Mutating a nanobody against a single-stranded DNA-binding protein

The target is a single-stranded DNA-binding protein from Bacteroidota.

Target sequence: MNIIGRLTKDASLHTLGNGRQVVNFSIAVSEQYHGKEGQSIQRTEYFDCAYWISPGVAAILTKGALVELTGFVSARAWVRKDGEAVAGLKFHTSRIKLHQGGKKQQAALDTARHPATADINSQEDLPF

Starting nanobody sequence: EVQLVESGGGLVQAGGSLRLSCVASGINIEYSGLAWYRQPPGNERDWVATIYKEKTLSADSVKGRFTVSRDNAKNTLYLQMNSLEPEDTATYYCWDFFYNIWGQGTLVTVSS

Predicted structure:
């Protein structure tokens, strides 16, 4: 399953009690469409993402970065103290493709040799 | 052709310091994401530090002792390693996130 969206904040790196490290981030996935009266409507969904494979990517995953994620989604629902039912989407991320957007990347020459995207594979998927 | 070439490894006593260099060619490192990894003898390759734009991040095991930096004019990535310990003995690799390429590595040996 693939989703594409932008980070809402810089990613965070957490070290757990057993020494395992997780990169946590949230992405906004937006869609625009026209209503029956021709008005432009924007729909945004948020995914709470976790990535366990390479903690070093946390520095590259910055607010507003455009990413394509491969993995699995799960939904969680609960009832808040005020009785309101809420749901959250969690994404277990196995692969990250980051798009280097903006004029700065294109002016860097590297975008001409490497597309404005990069493929971050799991450490088990690295060539060694 | 895109290449990364590490240098600066060697034998050093515990408590000593080394500076590793990774010279890039065929890319402009100013706009890339770059990292140091290390592979201790007989072990898996471990992440050490990452630099991207103004942001750096280091593994807990090296935090406060190792500093990643770069010199854009020389197209070179650095790893300053201070207060070296025998556990830091490894082959050190630089890696470019956008090109998904590795250098050949430089061996660091820390004797007690």

Every structure and binding effect described here is predicted rather than measured.

The first design mutates the binder's threonine 56 to isoleucine in CDR2 and phenylalanine 97 to tyrosine in CDR3 (numbering runs sequentially along each chain). Thr56 has no lasting contact, while Phe97 rests against the target's Ile60, Leu98, Ala118 and Ile120. Together the mutations boost predicted affinity, and this design becomes the incumbent, the best so far and the base for further changes. The binder repositions, with Tyr97 against target Val57, Ile60 and Phe128 and Ile56 still unengaged. Tyrosine keeps an aromatic ring on a hydrophobic surface, but neither mutation can be credited alone.

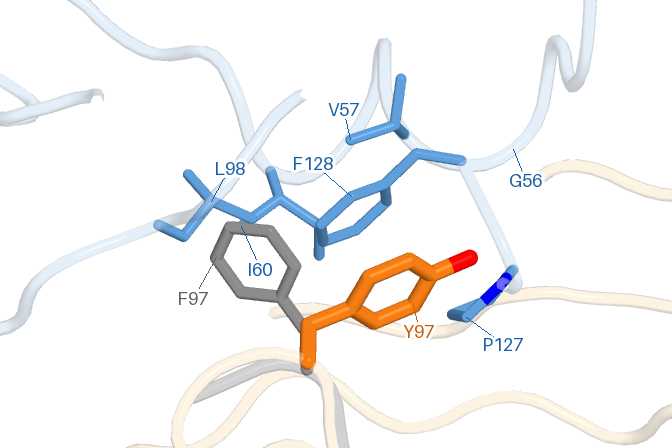
Phenylalanine 97 to tyrosine near target Val57, Ile60, Leu98 and Phe128, with the old binder overlaid on the new pose, the old side chain gray, the new one orange and target residues blue. Throughout, dashed lines are the polar contacts of just the one model drawn; the text goes by what most predictions agree on, which may be fewer bonds.

The next design mutates tyrosine 31 to aspartate in CDR1. Tyr31 touches target Ala108 in the starting complex but has no steady partner in the incumbent. The change stabilizes the modelled complex and is carried forward. The pose moves, yet Asp31 finds no steady partner either, so direct contacts do not explain the gain.

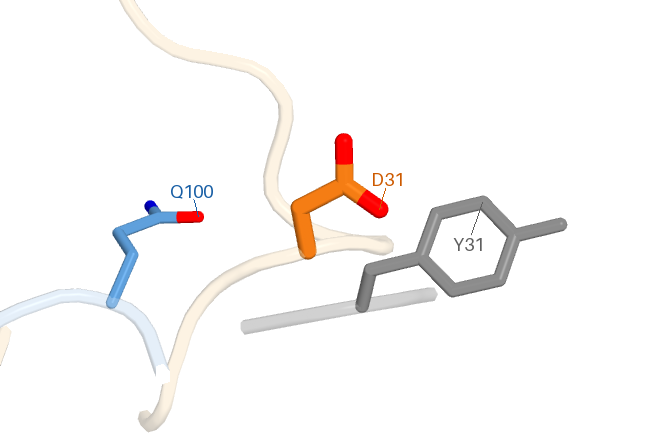
Tyrosine 31 to aspartate, with target Gln100.

Aspartate 31 to tyrosine is now paired with asparagine 100 to glycine in CDR3. Asp31 is unengaged, and Asn100 only grazes target Lys97 and Leu126. Against the incumbent, the computed outcome is negative for binding. In an altered pose, Tyr31 brushes target Gln105 and Gly100 holds no contact. Undoing the previous gain may account for this, though glycine could also loosen the loop.

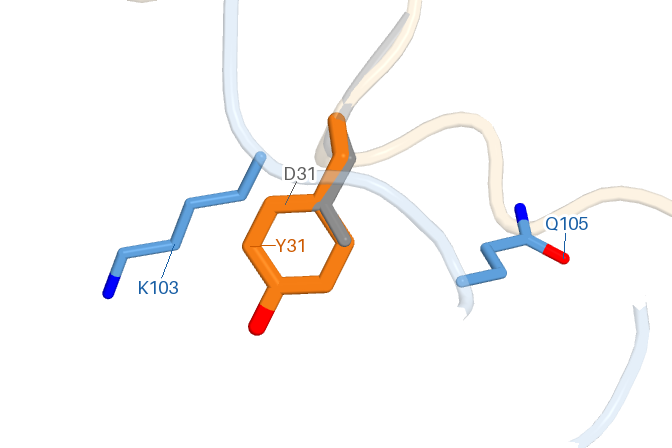
Aspartate 31 to tyrosine near target Lys103 and Gln105, with the old binder overlaid on the new pose.

Tyrosine 97 to tryptophan replaces a CDR3 ring that now lies against target Val57, Ile60 and Leu98. The mutation severely compromises predicted affinity. The binder can no longer be placed reliably, so its new contacts are unknown. The larger double ring may not fit this hydrophobic patch.

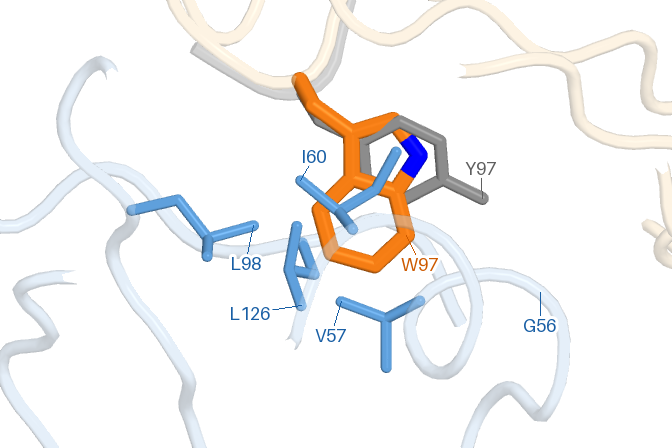
Tyrosine 97 to tryptophan, overlaid on the incumbent's pose, with target Val57, Ile60 and Leu98.

In CDR2, tyrosine 52 to tryptophan changes a residue that leans on Ala59 and Ile60 of a target helix. The predicted result is a less stable complex. Trp52 keeps the contact with Ile60 but loses Ala59, suggesting that the bulkier ring sits less snugly along the helix.

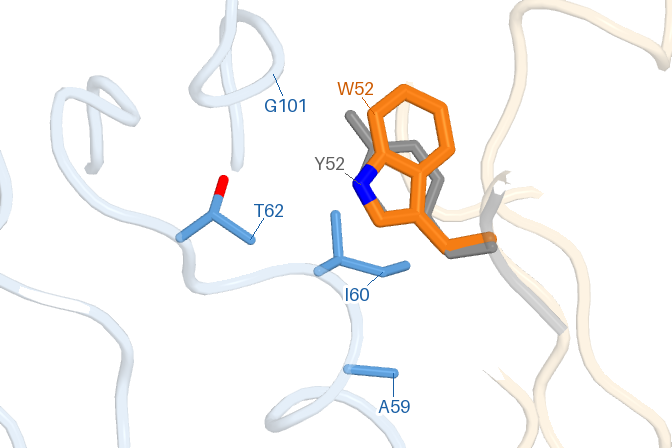
Tyrosine 52 to tryptophan, with target Ala59, Ile60, Thr62 and Gly101.

Next door, lysine 53 to arginine alters a CDR2 residue with no persistent target contact. Compared with the incumbent, the computed effect on binding is positive, and Arg53 is kept. It hydrogen-bonds to the backbone of target Gly102 and Lys103 and lies against Lys104, while the pose adjusts and binder Trp95 leaves target Leu126. Both side chains are positively charged, so the gain probably comes from arginine's guanidinium group, whose spread of hydrogen-bond donors suits exposed loop carbonyls.

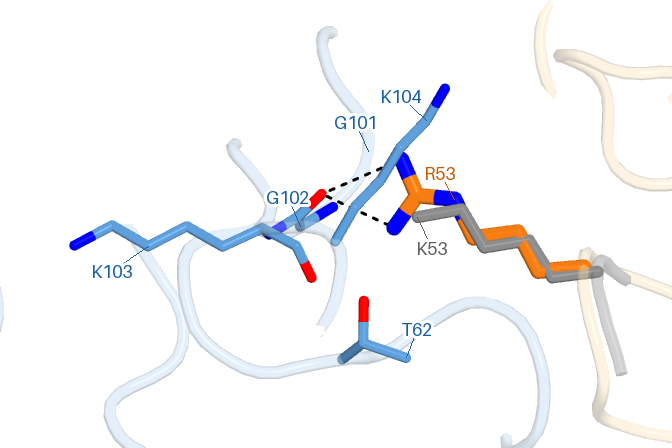
Lysine 53 to arginine, with target Gly102, Lys103 and Lys104.

Glycine 33 to alanine adds a methyl group in CDR1, where the glycine just reaches target Ile60. The mutation leaves predicted affinity about the same, and the incumbent stays. Ala33 meets Ile60 more fully. As the binder shifts, its Asp31 backbone hydrogen-bonds to target His114, and its Trp47 and Thr50 reach target Leu13 and Ala59, respectively. However, Tyr97 loses target Leu98, and binder Phe98 loses target Gln100 and Gly101. The gains and losses appear to cancel.

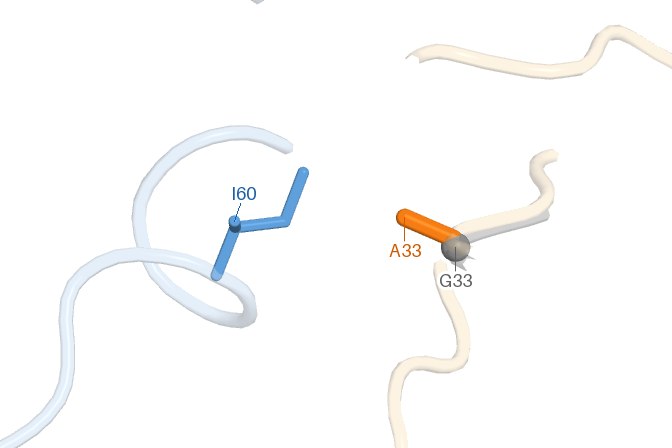
Glycine 33 to alanine near target Ile60, with the old binder overlaid on the new pose.

Arginine 53 to leucine puts a hydrophobic side chain in place of the one engaging the target loop from Gly102 to Lys104. This destabilizes the modelled complex. Leu53 has no steady partner, the pose changes, and binder Tyr52 slips off target Ala59. Leucine's side chain cannot form hydrogen bonds, which supports the idea that they underlie arginine's advantage.

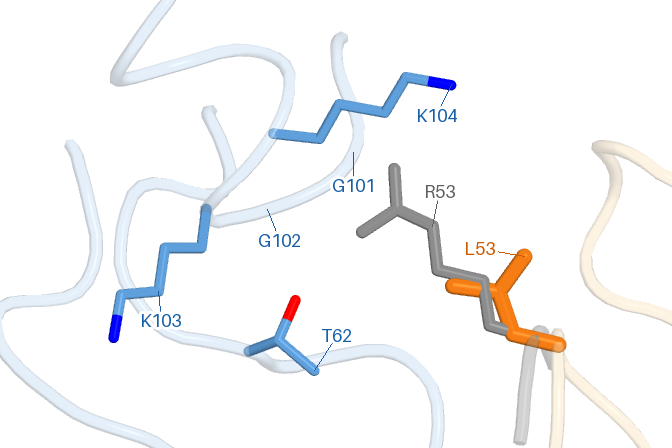
Arginine 53 to leucine, with target Gly102, Lys103 and Lys104.

Tyrosine 97 to leucine swaps the ring on target Val57, Ile60 and Leu98 for a branched aliphatic group. Relative to the incumbent, the computed outcome is strongly negative for binding, and no dependable pose emerges. Hydrophobicity alone seems insufficient here. Read alongside tryptophan, the result points to a flat ring of a particular size.

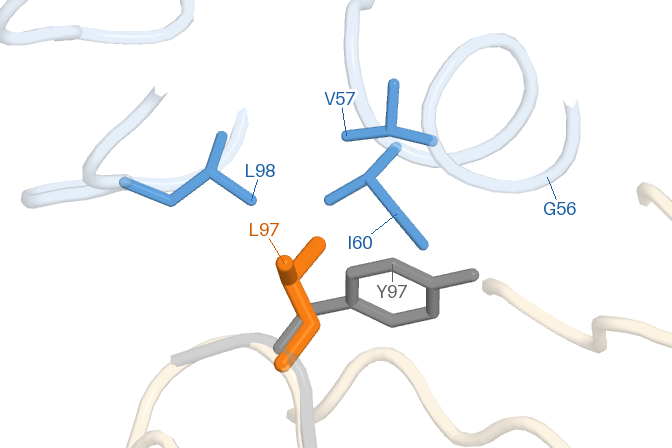
Tyrosine 97 to leucine, overlaid on the incumbent's pose, with target Val57, Ile60 and Leu98.

Another design combines tyrosine 52 to phenylalanine with tyrosine 97 to glutamine. Both tyrosines touch target Ile60, with Tyr52 also on Ala59 and Tyr97 on Val57 and Leu98. The mutations sharply reduce predicted affinity and leave the binder's placement uncertain. Flexible, polar glutamine is the likelier cause, given the sensitivity of position 97, but the effect of removing the Tyr52 hydroxyl cannot be separated out.

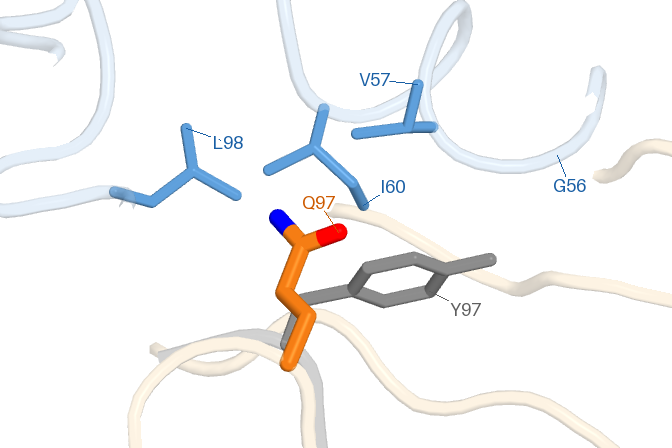
Tyrosine 97 to glutamine, overlaid on the incumbent's pose, with target Val57, Ile60 and Leu98.

Tyrosine 97 to threonine and phenylalanine 98 to leucine replace adjacent CDR3 rings. Both rings contact target Ile60 and Leu98, with Tyr97 extending to Val57 and Phe98 to Gln100 and Gly101. The pair is predicted to destabilize the complex greatly. There is no trustworthy pose to inspect. The smaller side chains probably cover the hydrophobic surface poorly, although each one's share of the loss is unknown.

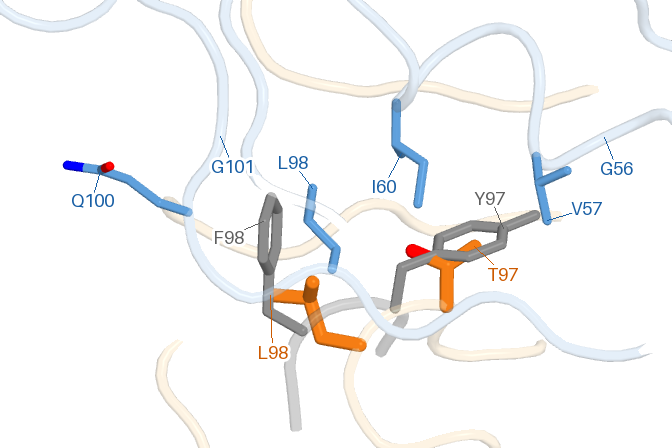
Tyrosine 97 to threonine and phenylalanine 98 to leucine, with target Val57, Ile60, Leu98, Gln100 and Gly101.

Threonine 50 to valine in CDR2 comes together with tyrosine 97 to valine. Thr50 sits against target Gly56, and Tyr97 against target Val57, Ile60 and Leu98. Computed binding falls far below the incumbent's, with no reliable arrangement of the two proteins. Valine is probably too short to stand in for the ring at 97, and losing the Thr50 hydroxyl may also matter.

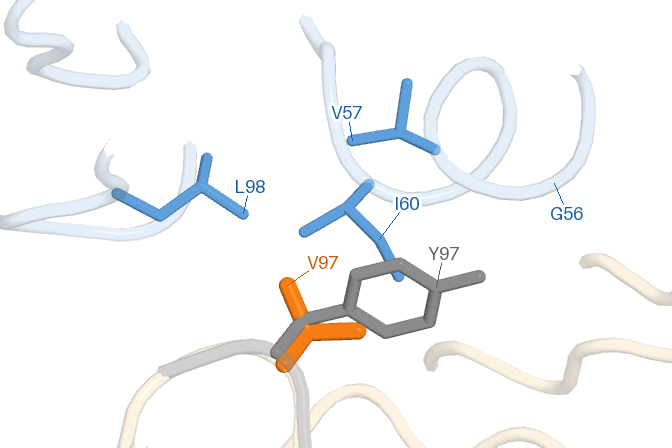
Tyrosine 97 to valine, overlaid on the incumbent's pose, with target Gly56, Val57, Ile60 and Leu98.

Tyrosine 52 to asparagine puts a small amide where the CDR2 ring meets target Ala59 and Ile60. The mutation heavily compromises expected affinity, and the binding geometry becomes uncertain. A short polar group likely cannot cover these nonpolar side chains. Tryptophan, which retains a ring, costs less at this position.

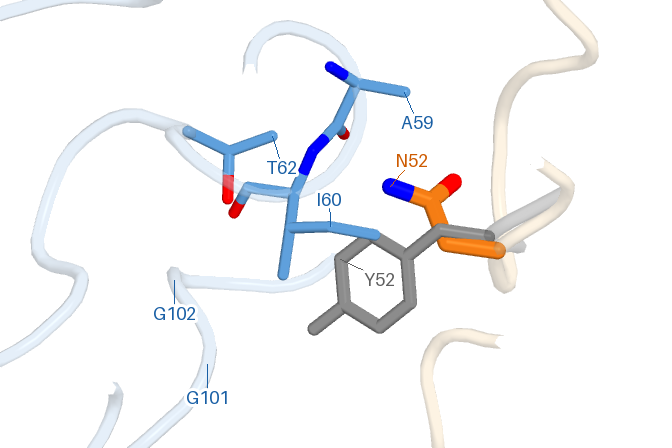
Tyrosine 52 to asparagine, overlaid on the incumbent's pose, with target Ala59, Ile60 and Thr62.

Threonine 50 to isoleucine changes the CDR2 residue facing target Gly56. The modelled complex is much less stable. Ile50 touches both Gly56 and Ala59, and binder Asp60 gains a hydrogen bond to target Thr15, but in the shifted pose binder Phe98 loses target Gln100 and Gly101. Extra bulk against the helix may push the binder out of its preferred seat, at a cost the new contacts do not repay.

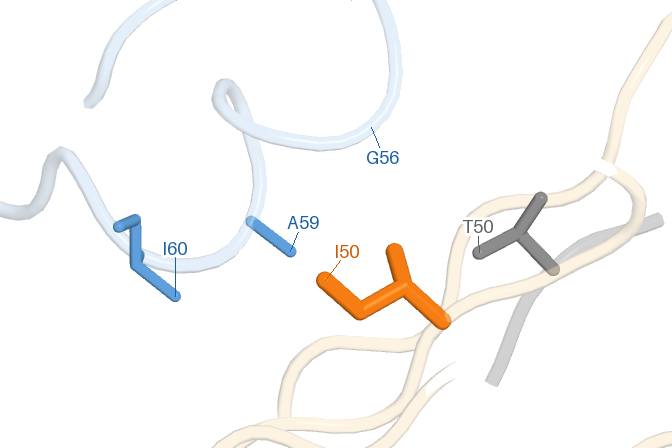
Threonine 50 to isoleucine, with target Gly56, Ala59 and Ile60.

Aspartate 31 to tyrosine is now made alone, in an incumbent whose Asp31 lightly brushes target Lys104. The computed effect on binding is strongly negative. Tyr31 settles on target Ala108 and the binder moves. Arg53 loses its hydrogen bond to target Gly102 and its contact with Lys104, and Tyr97 leaves target Leu98. Tyrosine here may favor a pose that weakens more valuable interactions, which would also fit the earlier results at this position.

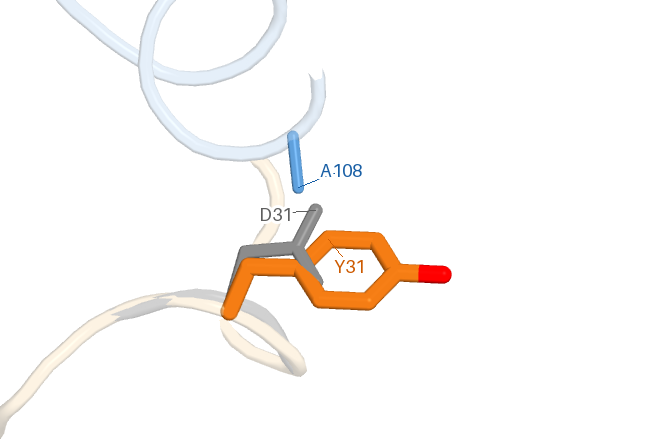
Aspartate 31 to tyrosine near target Ala108, with the old binder overlaid on the new pose.

Threonine 50 to lysine brings a long, charged side chain to the contact with target Gly56. The mutation greatly lowers predicted affinity, and no convincing pose is found. As with isoleucine, space is probably limiting, and burying a charge could add to the penalty.

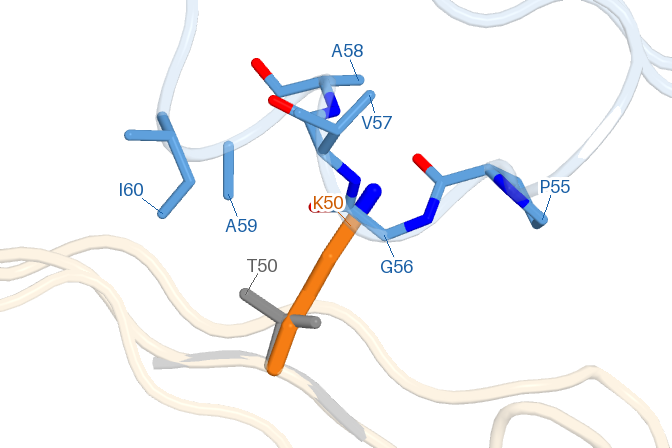
Threonine 50 to lysine, overlaid on the incumbent's pose, with the target helix from Pro55 to Ile60.

The best design overall carries tyrosine 31 to aspartate, lysine 53 to arginine, threonine 56 to isoleucine and phenylalanine 97 to tyrosine. It is predicted to bind far better than the starting nanobody, with moderate confidence in the modelled interface.

Final nanobody sequence: EVQLVESGGGLVQAGGSLRLSCVASGINIEDSGLAWYRQPPGNERDWVATIYREKILSADSVKGRFTVSRDNAKNTLYLQMNSLEPEDTATYYCWDYFYNIWGQGTLVTVSS

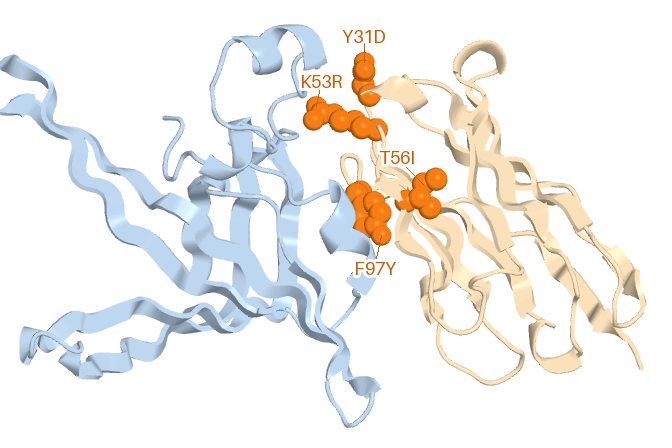
The whole final complex, with the target pale blue, the binder pale orange and the side chains that differ from the start as orange spheres.

The predictions favor a binder that surrounds target Ile60 with aromatic rings at positions 52, 97 and 98, reaching also to target Val57, Ala59 and Leu98. Tyrosine is the best-supported choice at 52 and 97, although phenylalanine is never compared with it in isolation, and the case for Phe98 rests mainly on its contacts. Beside this core, the predictions prefer arginine at 53 to hydrogen-bond with the target's loop backbone, a compact threonine at 50 against target Gly56, and aspartate over tyrosine at 31. The contribution of Ile56 is unresolved.

Several binder residues complete the modelled interface without being tested by mutation. Tyr37 hydrogen-bonds to target Ser54, Lys55 forms a salt bridge with target Asp10, and Trp47 and Leu57 lie along the target helix.

The predictions argue against tryptophan or nonaromatic replacements at 52 and 97, larger side chains at 50, and leucine at 53. They also disfavor picking up new contacts at the expense of those made by Arg53, Tyr97 and Phe98.